Client: The target is a FabZ family 3-hydroxyacyl-ACP dehydratase: MIDLSYAPTELPQVLDLVSVDSASAELTLQIQPALVWFQGHFPQTPILPGVVQLNWVRIVAARLWQEHAHWLSTASQLEAIKFQQVIRPGDTVQLHMQLQPDRRRVQFTYFSDAKVFASGRLVAAL

The starting nanobody is: QVQLVESGGGLVQPGRSLRLSCAASGYTISFSLLAWYRQAPGKQRELVASISPLGRTNYADSVKGRFTISRDNGKNTVYLQMNSLKPEDTAVYYCNVKVEDYWGQGTQVTVSS

Modelled complex:
Amino acid sequence: MIDLSYAPTELPQVLDLVSVDSASAELTLQIQPALVWFQGHFPQTPILPGVVQLNWVRIVAARLWQEHAHWLSTASQLEAIKFQQVIRPGDTVQLHMQLQPDRRRVQFTYFSDAKVFASGRLVAAL
Amino acid sequence: QVQLVESGGGLVQPGRSLRLSCAASGYTISFSLLAWYRQAPGKQRELVASISPLGRTNYADSVKGRFTISRDNGKNTVYLQMNSLKPEDTAVYYCNVKVEDYWGQGTQVTVSS
């Protein structure tokens, strides 16, 4: 199982991982309150920044699919990005990722049950 | 153009079963969070069940153990197996693609003796 505990103030805790094949994964993440990303963002209303959510997709995808890490870690082009609901300290969320290597693209959705927090695609230059 | 077409509704006696299908066209559901909702007369639309791309399911308490959501990505279809139907399950049932917020027209389920 992927382990992110080397950076517990910057990365979420992985509670569970489901992988059906070499291109699909679904994780259960604990959004611990001690994450540095809640400091000052925002006073009395801590929310997980959208750019952090995108960066976590890059980091986790590169760890899961190391043969594609060279392009995953730099996938900066954004397609169809939506931040629909805030993720707060203490939330437990699922992250689904679908890798499309031929397009150097990863599609992601942060959700819990039928609630969608964020979704979109990250793309690297071919 | 995207279409979601529900089928399998009808009139059944309490204790019987129905299987609802929702076939998608113009959109590939393989990577989508999918849901079934229902709306009874005079009530708000409520979540019945959801299924993630990799098969994680969630159910309303009122249907747990009786209903099963499933997906067949090869047929671009989501299903709701409804067992041990009760009169309180009477509603119009809708399928939904969560992120894109696509909805079907609904299929009527009526449970009555």

How does it sit?

Consultant: All structures and binding outcomes here are predictions, unsupported by experiment. Numbering is sequential along each chain, not by antibody convention.

The nanobody lies across several target strands and adjoining loops. Its CDR2 sets Leu54 against target Val18 and Val20, and Arg56 against target Asp16 and Glu26. In CDR1, Phe31 meets target Gln98 and Gln107, while Leu33 meets target Phe111 and Ala114. CDR3 reaches target Ala114, Val116 and Ser119.

Client: What comes of alanine in place of Ser52 with tyrosine in place of Asn58, both in CDR2?

Consultant: The design is predicted to bind more tightly and becomes the template for further mutations. Ala52 gives up serine's hydrogen bond to target Glu26 but stays against target Phe111. Tyr58, like the asparagine, touches target Asp113. Elsewhere, binder Arg56 settles against Glu26, and binder Lys98 hydrogen-bonds to the target's Ala114 backbone. Neither mutation can be credited alone.

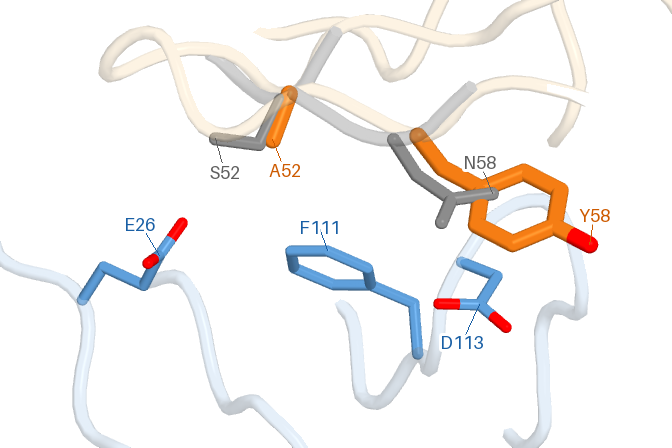
Alanine in place of Ser52 and tyrosine in place of Asn58, with old side chains gray, new ones orange, and target Glu26, Phe111 and Asp113 blue. The close-ups each come from a single predicted structure, whose polar contacts are dashed; the discussion ignores those that don't recur across predictions.

Client: And methionine in place of Arg56, in the same loop?

Consultant: That variant is predicted to bind far more weakly. Arginine forms a salt bridge with target Glu26 and a hydrogen bond with target Thr28. The variant cannot be placed reliably, but uncharged methionine presumably replaces neither interaction.

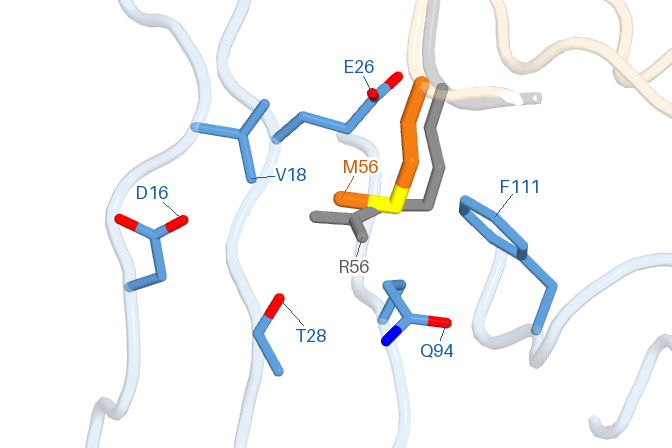
Methionine in place of Arg56, with target Asp16, Glu26, Thr28 and Gln94.

Client: What about leucine in place of Pro53?

Consultant: It is predicted to bind much more weakly than the template. Proline rests against target His96 and restricts the CDR2 backbone. Leucine may loosen or crowd the loop, though there is no dependable structure to show which.

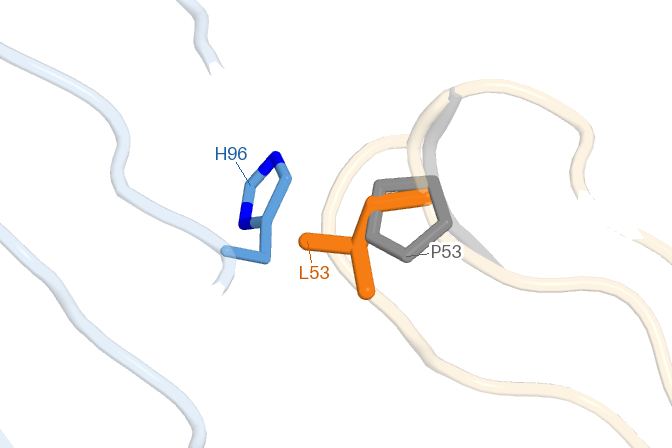
Leucine in place of Pro53, with target His96.

Client: In CDR3, how does proline in place of Lys98 fare?

Consultant: This design is predicted to bind more tightly and is the new template. Proline still touches target Ala114, losing the hydrogen bond to its backbone, while binder Glu100 gains a salt bridge with target Lys82. A stiffer loop may help align those charges.

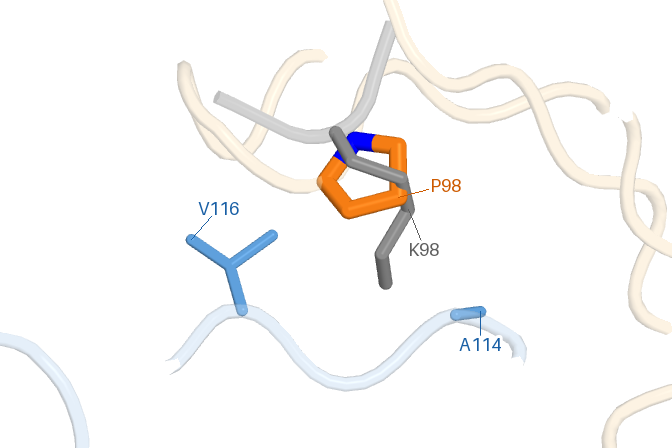
Proline in place of Lys98, with target Ala114 and Val116.

Client: Back in CDR2, leucine in place of Ala52?

Consultant: With leucine, the nanobody is predicted to bind far more weakly. Alanine fits against target Phe111, as serine does. No trustworthy arrangement emerges for leucine, which probably needs more room than this position offers.

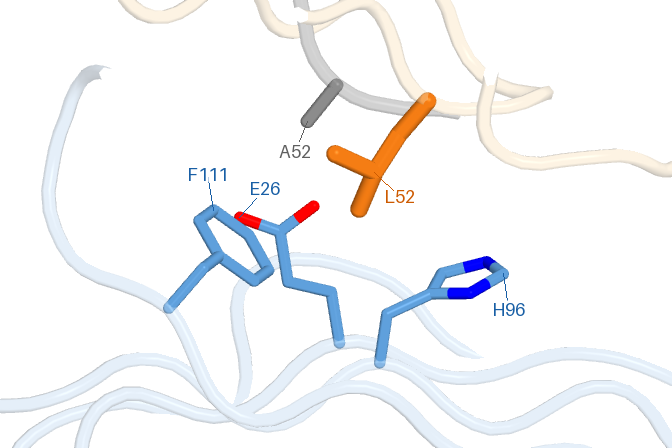
Leucine in place of Ala52, with target Glu26, His96 and Phe111.

Client: How about arginine in place of Tyr58?

Consultant: It is predicted to bind more weakly. Arginine adds a salt bridge with target Asp113, but binder Ser50 loses its hydrogen bond to that residue's backbone, and binder Arg56 loses its close fit against target Glu26 and Gln94. The new charge pair seems not to repay the disturbance.

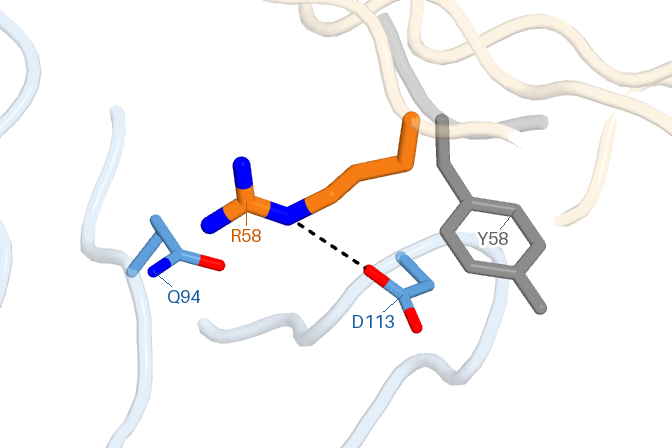
Arginine in place of Tyr58, with target Gln94 and Asp113.

Client: What of a round pairing tryptophan in place of Phe31 with isoleucine in place of Leu54?

Consultant: The double mutant is predicted to bind much more weakly. In CDR1, tryptophan keeps the contact with target Gln98, adds a hydrogen bond to it and reaches target Gln100. In CDR2, isoleucine gains target Val18 but loses target His96. This round alone cannot apportion the cost.

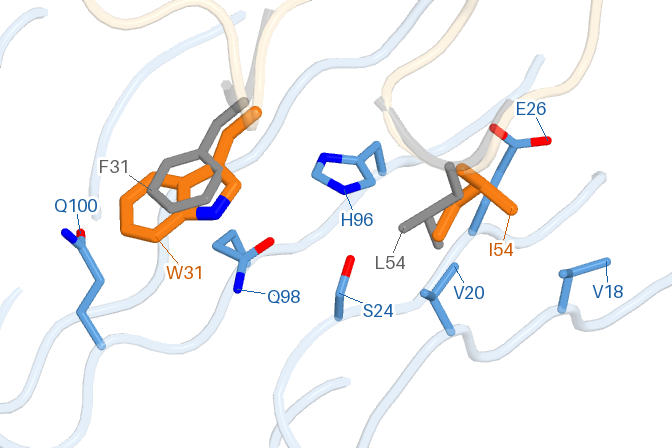
Tryptophan in place of Phe31 and isoleucine in place of Leu54, with target Val18, His96, Gln98 and Gln100.

Client: And tyrosine in place of Arg56?

Consultant: That design is predicted to bind far more weakly. The ring lies against target Val18 and Gln94, but the salt bridges to target Asp16 and Glu26 disappear, as does the hydrogen bond to Thr28. Binder Glu100 also loses its salt bridge. Taken with methionine, this suggests the acidic patch needs a positive partner more than bulk.

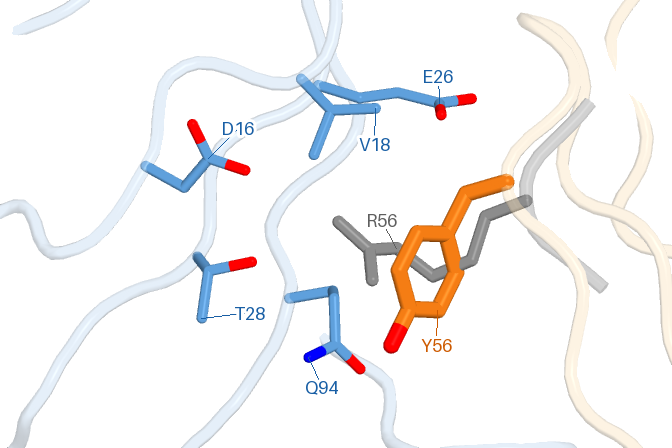
Tyrosine in place of Arg56, with target Asp16, Val18, Glu26, Thr28 and Gln94.

Client: What happens with glycine in place of Leu54?

Consultant: The nanobody is predicted to bind much more weakly. Leucine nestles among target Val20, Ser24, Ala25, Glu26 and His96, whereas glycine only grazes Glu26. Without a side chain, it probably leaves that surface uncovered.

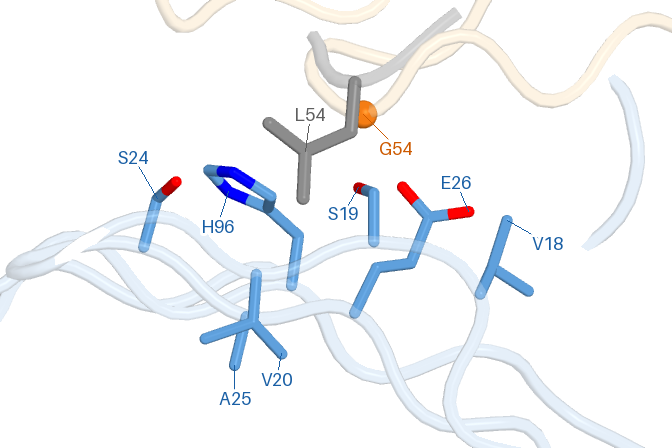
Glycine in place of Leu54, with target Val20, Ser24, Ala25, Glu26 and His96.

Client: And isoleucine in place of Leu54 on its own?

Consultant: Alone, it is also predicted to bind far more weakly, so the earlier pair's decline needs no help from tryptophan. Again target Val18 is gained and His96 lost. Isoleucine matches leucine in size but branches nearer the backbone, which suggests that shape matters here.

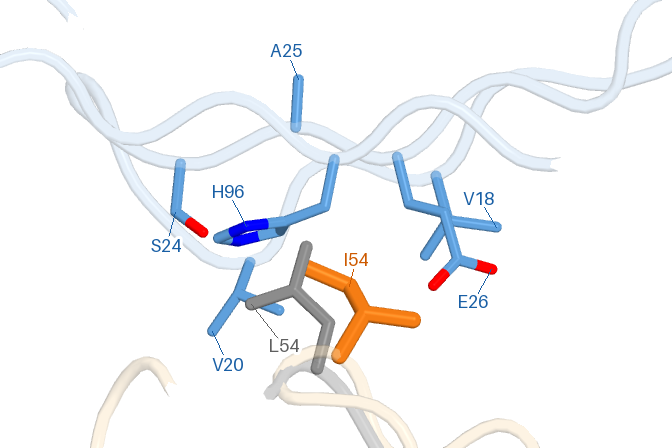
Isoleucine in place of Leu54, with target Val18, Val20, Glu26 and His96.

Client: How does serine in place of Pro53 do alongside glutamine in place of Arg56?

Consultant: That combination is predicted to bind much more weakly, with no credible placement on the target. It removes both the ring beside target His96 and the charge facing target Asp16 and Glu26. Either loss could be responsible.

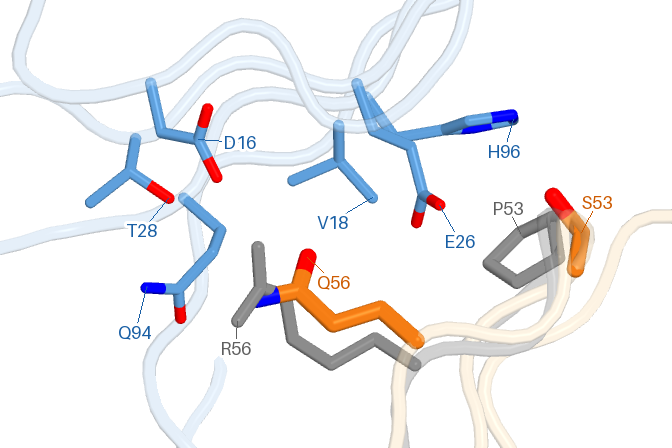
Serine in place of Pro53 and glutamine in place of Arg56, with target Asp16, Glu26, Thr28 and His96.

Client: Also in CDR2, phenylalanine in place of Ser50 with arginine in place of Ala52?

Consultant: The result is predicted to bind far more weakly. In the template, Ser50 hydrogen-bonds to the target's Asp113 backbone and Ala52 abuts target Phe111. Two large replacements plausibly overcrowd this close approach, but their positions are too uncertain to interpret and their effects cannot be separated.

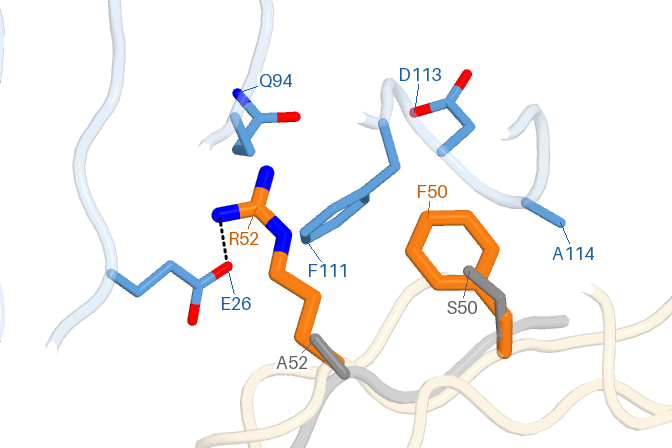
Phenylalanine in place of Ser50 and arginine in place of Ala52, with target Phe111, Asp113 and Ala114.

Client: In CDR1, what about asparagine in place of Phe31?

Consultant: This one is predicted to bind more tightly and takes over as the template. Both side chains touch target Gln98, so the contacts don't explain the gain. A small amide may simply suit that polar neighbor better than a hydrophobic ring.

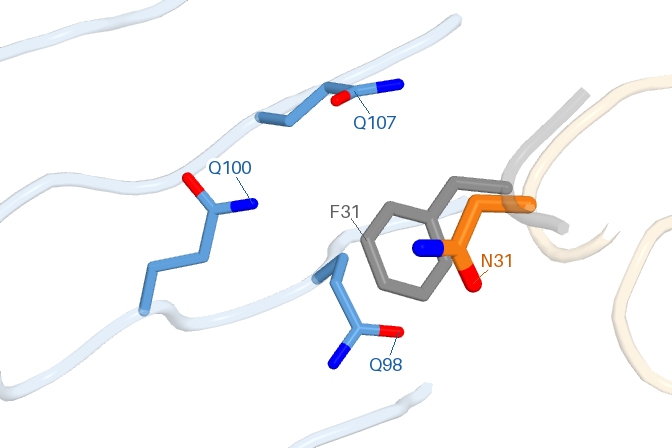
Asparagine in place of Phe31, with target Gln98, Gln100 and Gln107.

Client: On this template, what does isoleucine in place of Leu54 do?

Consultant: Once more the design is predicted to bind far more weakly. Isoleucine retains target Val18, Val20 and Glu26 but loses Ser24, Ala25 and His96. Binder Arg56 also sits less snugly against target Glu26 and Gln94, so the mismatch appears to spread along the loop.

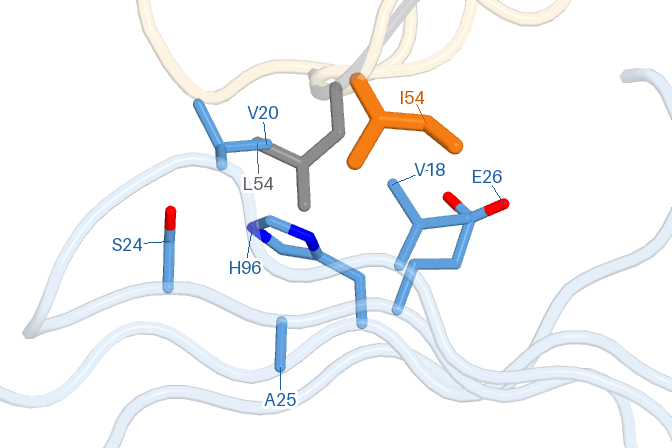
Isoleucine in place of Leu54, with target Val18, Val20, Ser24, Ala25 and His96.

Client: And tyrosine in place of Leu54?

Consultant: It is predicted to bind much more weakly. Leucine spans the surface from target Val18 to His96, and a long, rigid ring with a hydroxyl may not fit there. That remains an inference, since the variant has no reliable bound structure.

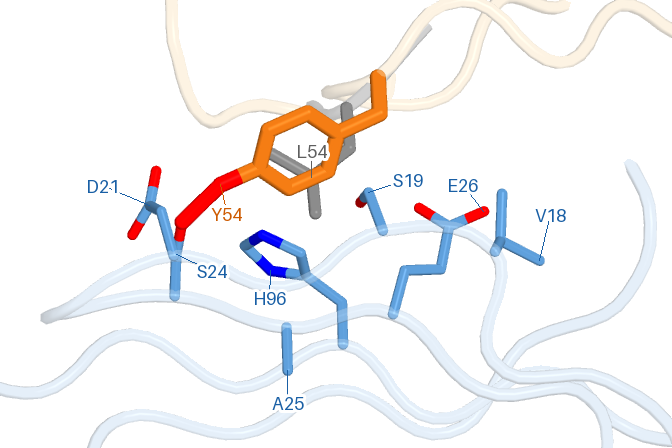
Tyrosine in place of Leu54, with target Val18, Ser24, Glu26 and His96.

Client: Suppose two starting residues return: asparagine in place of Tyr58 and lysine in place of Pro98?

Consultant: The design is predicted to bind about as tightly, and the template stays. Asn58 still touches target Asp113, and Lys98 target Ala114. The binder loses Ser50's hydrogen bond and the salt bridges to target Asp16 and Lys82, so the contacts don't account for the tie. Tyr58 and Pro98 seem dispensable as a pair here.

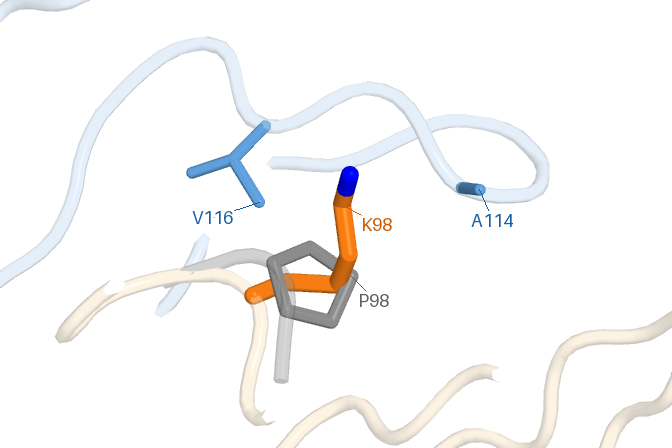
Lysine in place of Pro98, with target Ala114 and Val116.

Client: What about asparagine in place of Ser50?

Consultant: That variant is predicted to bind far more weakly. Serine hydrogen-bonds to the target backbone at Asp113, while asparagine does so at both Asp113 and Ala114. These contacts leave the drop unexplained, though fitting a larger group so near the target loop may introduce strain.

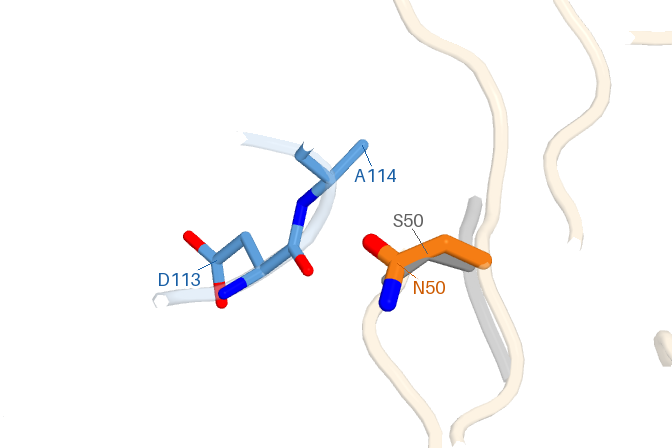
Asparagine in place of Ser50, with target Asp113 and Ala114.

Client: How does methionine in place of Leu33 fare, in CDR1?

Consultant: It is predicted to bind more weakly. Methionine meets target Phe111 and Ala114 as leucine does, but binder Arg56 loses its salt bridge to target Asp16, and binder Pro98 parts from Ala114. The longer, flexible chain may shift how the nanobody sits.

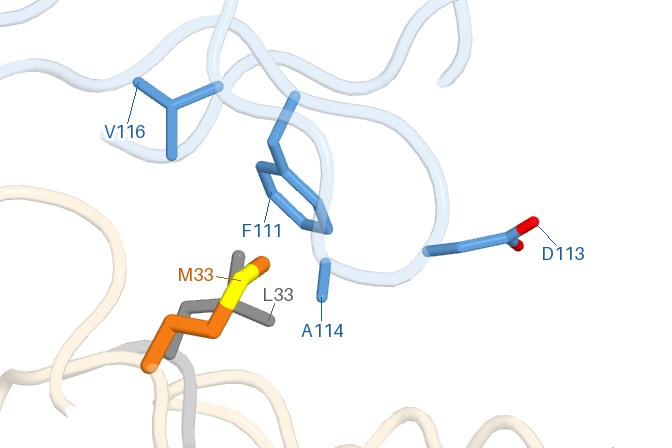
Methionine in place of Leu33, with target Phe111 and Ala114.

Client: And lysine in place of Tyr58 with tryptophan in place of Glu100?

Consultant: This double mutant is predicted to bind much more weakly. Lys58 touches target Asp113 without forming a salt bridge, and in CDR3, Trp100 leans on target Lys82 where glutamate pairs with its charge. Binder Ser50's hydrogen bond also goes. The lost polar interactions may matter, but neither mutation is isolated.

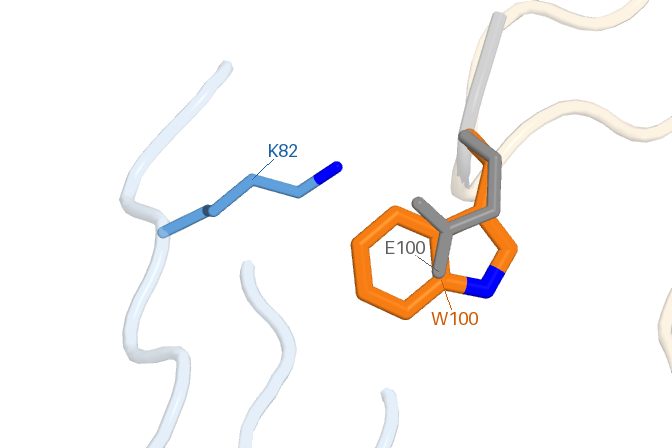
Tryptophan in place of Glu100, with target Lys82.

Client: Which design comes out best overall?

Consultant: The template carrying Asn31, Ala52, Tyr58 and Pro98. It is predicted to bind far more tightly than the start, with a confidently modelled interface. Its sequence is: QVQLVESGGGLVQPGRSLRLSCAASGYTISNSLLAWYRQAPGKQRELVASIAPLGRTYYADSVKGRFTISRDNGKNTVYLQMNSLKPEDTAVYYCNVPVEDYWGQGTQVTVSS

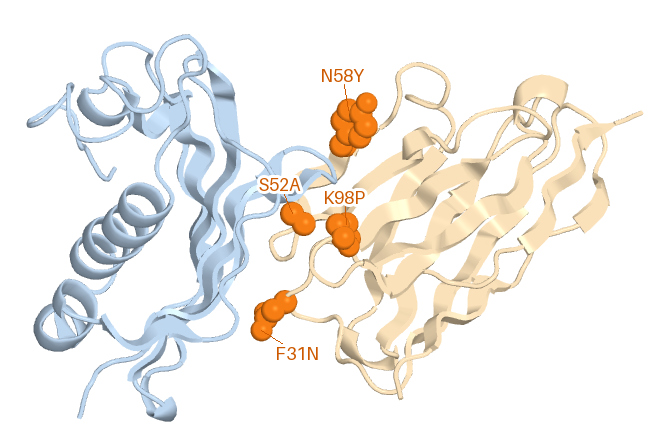
The whole final complex, with the target pale blue, the binder pale orange and side chains that differ from the start as orange spheres.

Client: So what does this target want from a binder?

Consultant: The predictions favor an interface built around CDR2. Binder position 54 wants leucine against target Val18, Val20 and His96, since glycine, isoleucine and tyrosine all fall well short. Position 56 wants arginine's positive charge facing target Asp16 and Glu26. Nearby, the binder does best with proline at 53 and small residues at 50 and 52, where it closely approaches the target's Asp113 loop and Phe111.

Around that core, they favor binder Leu33 over methionine against target Phe111, and a small polar residue, asparagine, at 31 beside target Gln98. Binder Glu100 pairs with target Lys82, though its separate worth is untested, and Tyr58 and Pro98 look suitable rather than essential.

They argue against enlarging binder positions 50 and 52, reshaping 54, neutralizing 56 or putting a positive charge at 58. On this surface, an extra hydrogen bond or salt bridge does not ensure tighter predicted binding.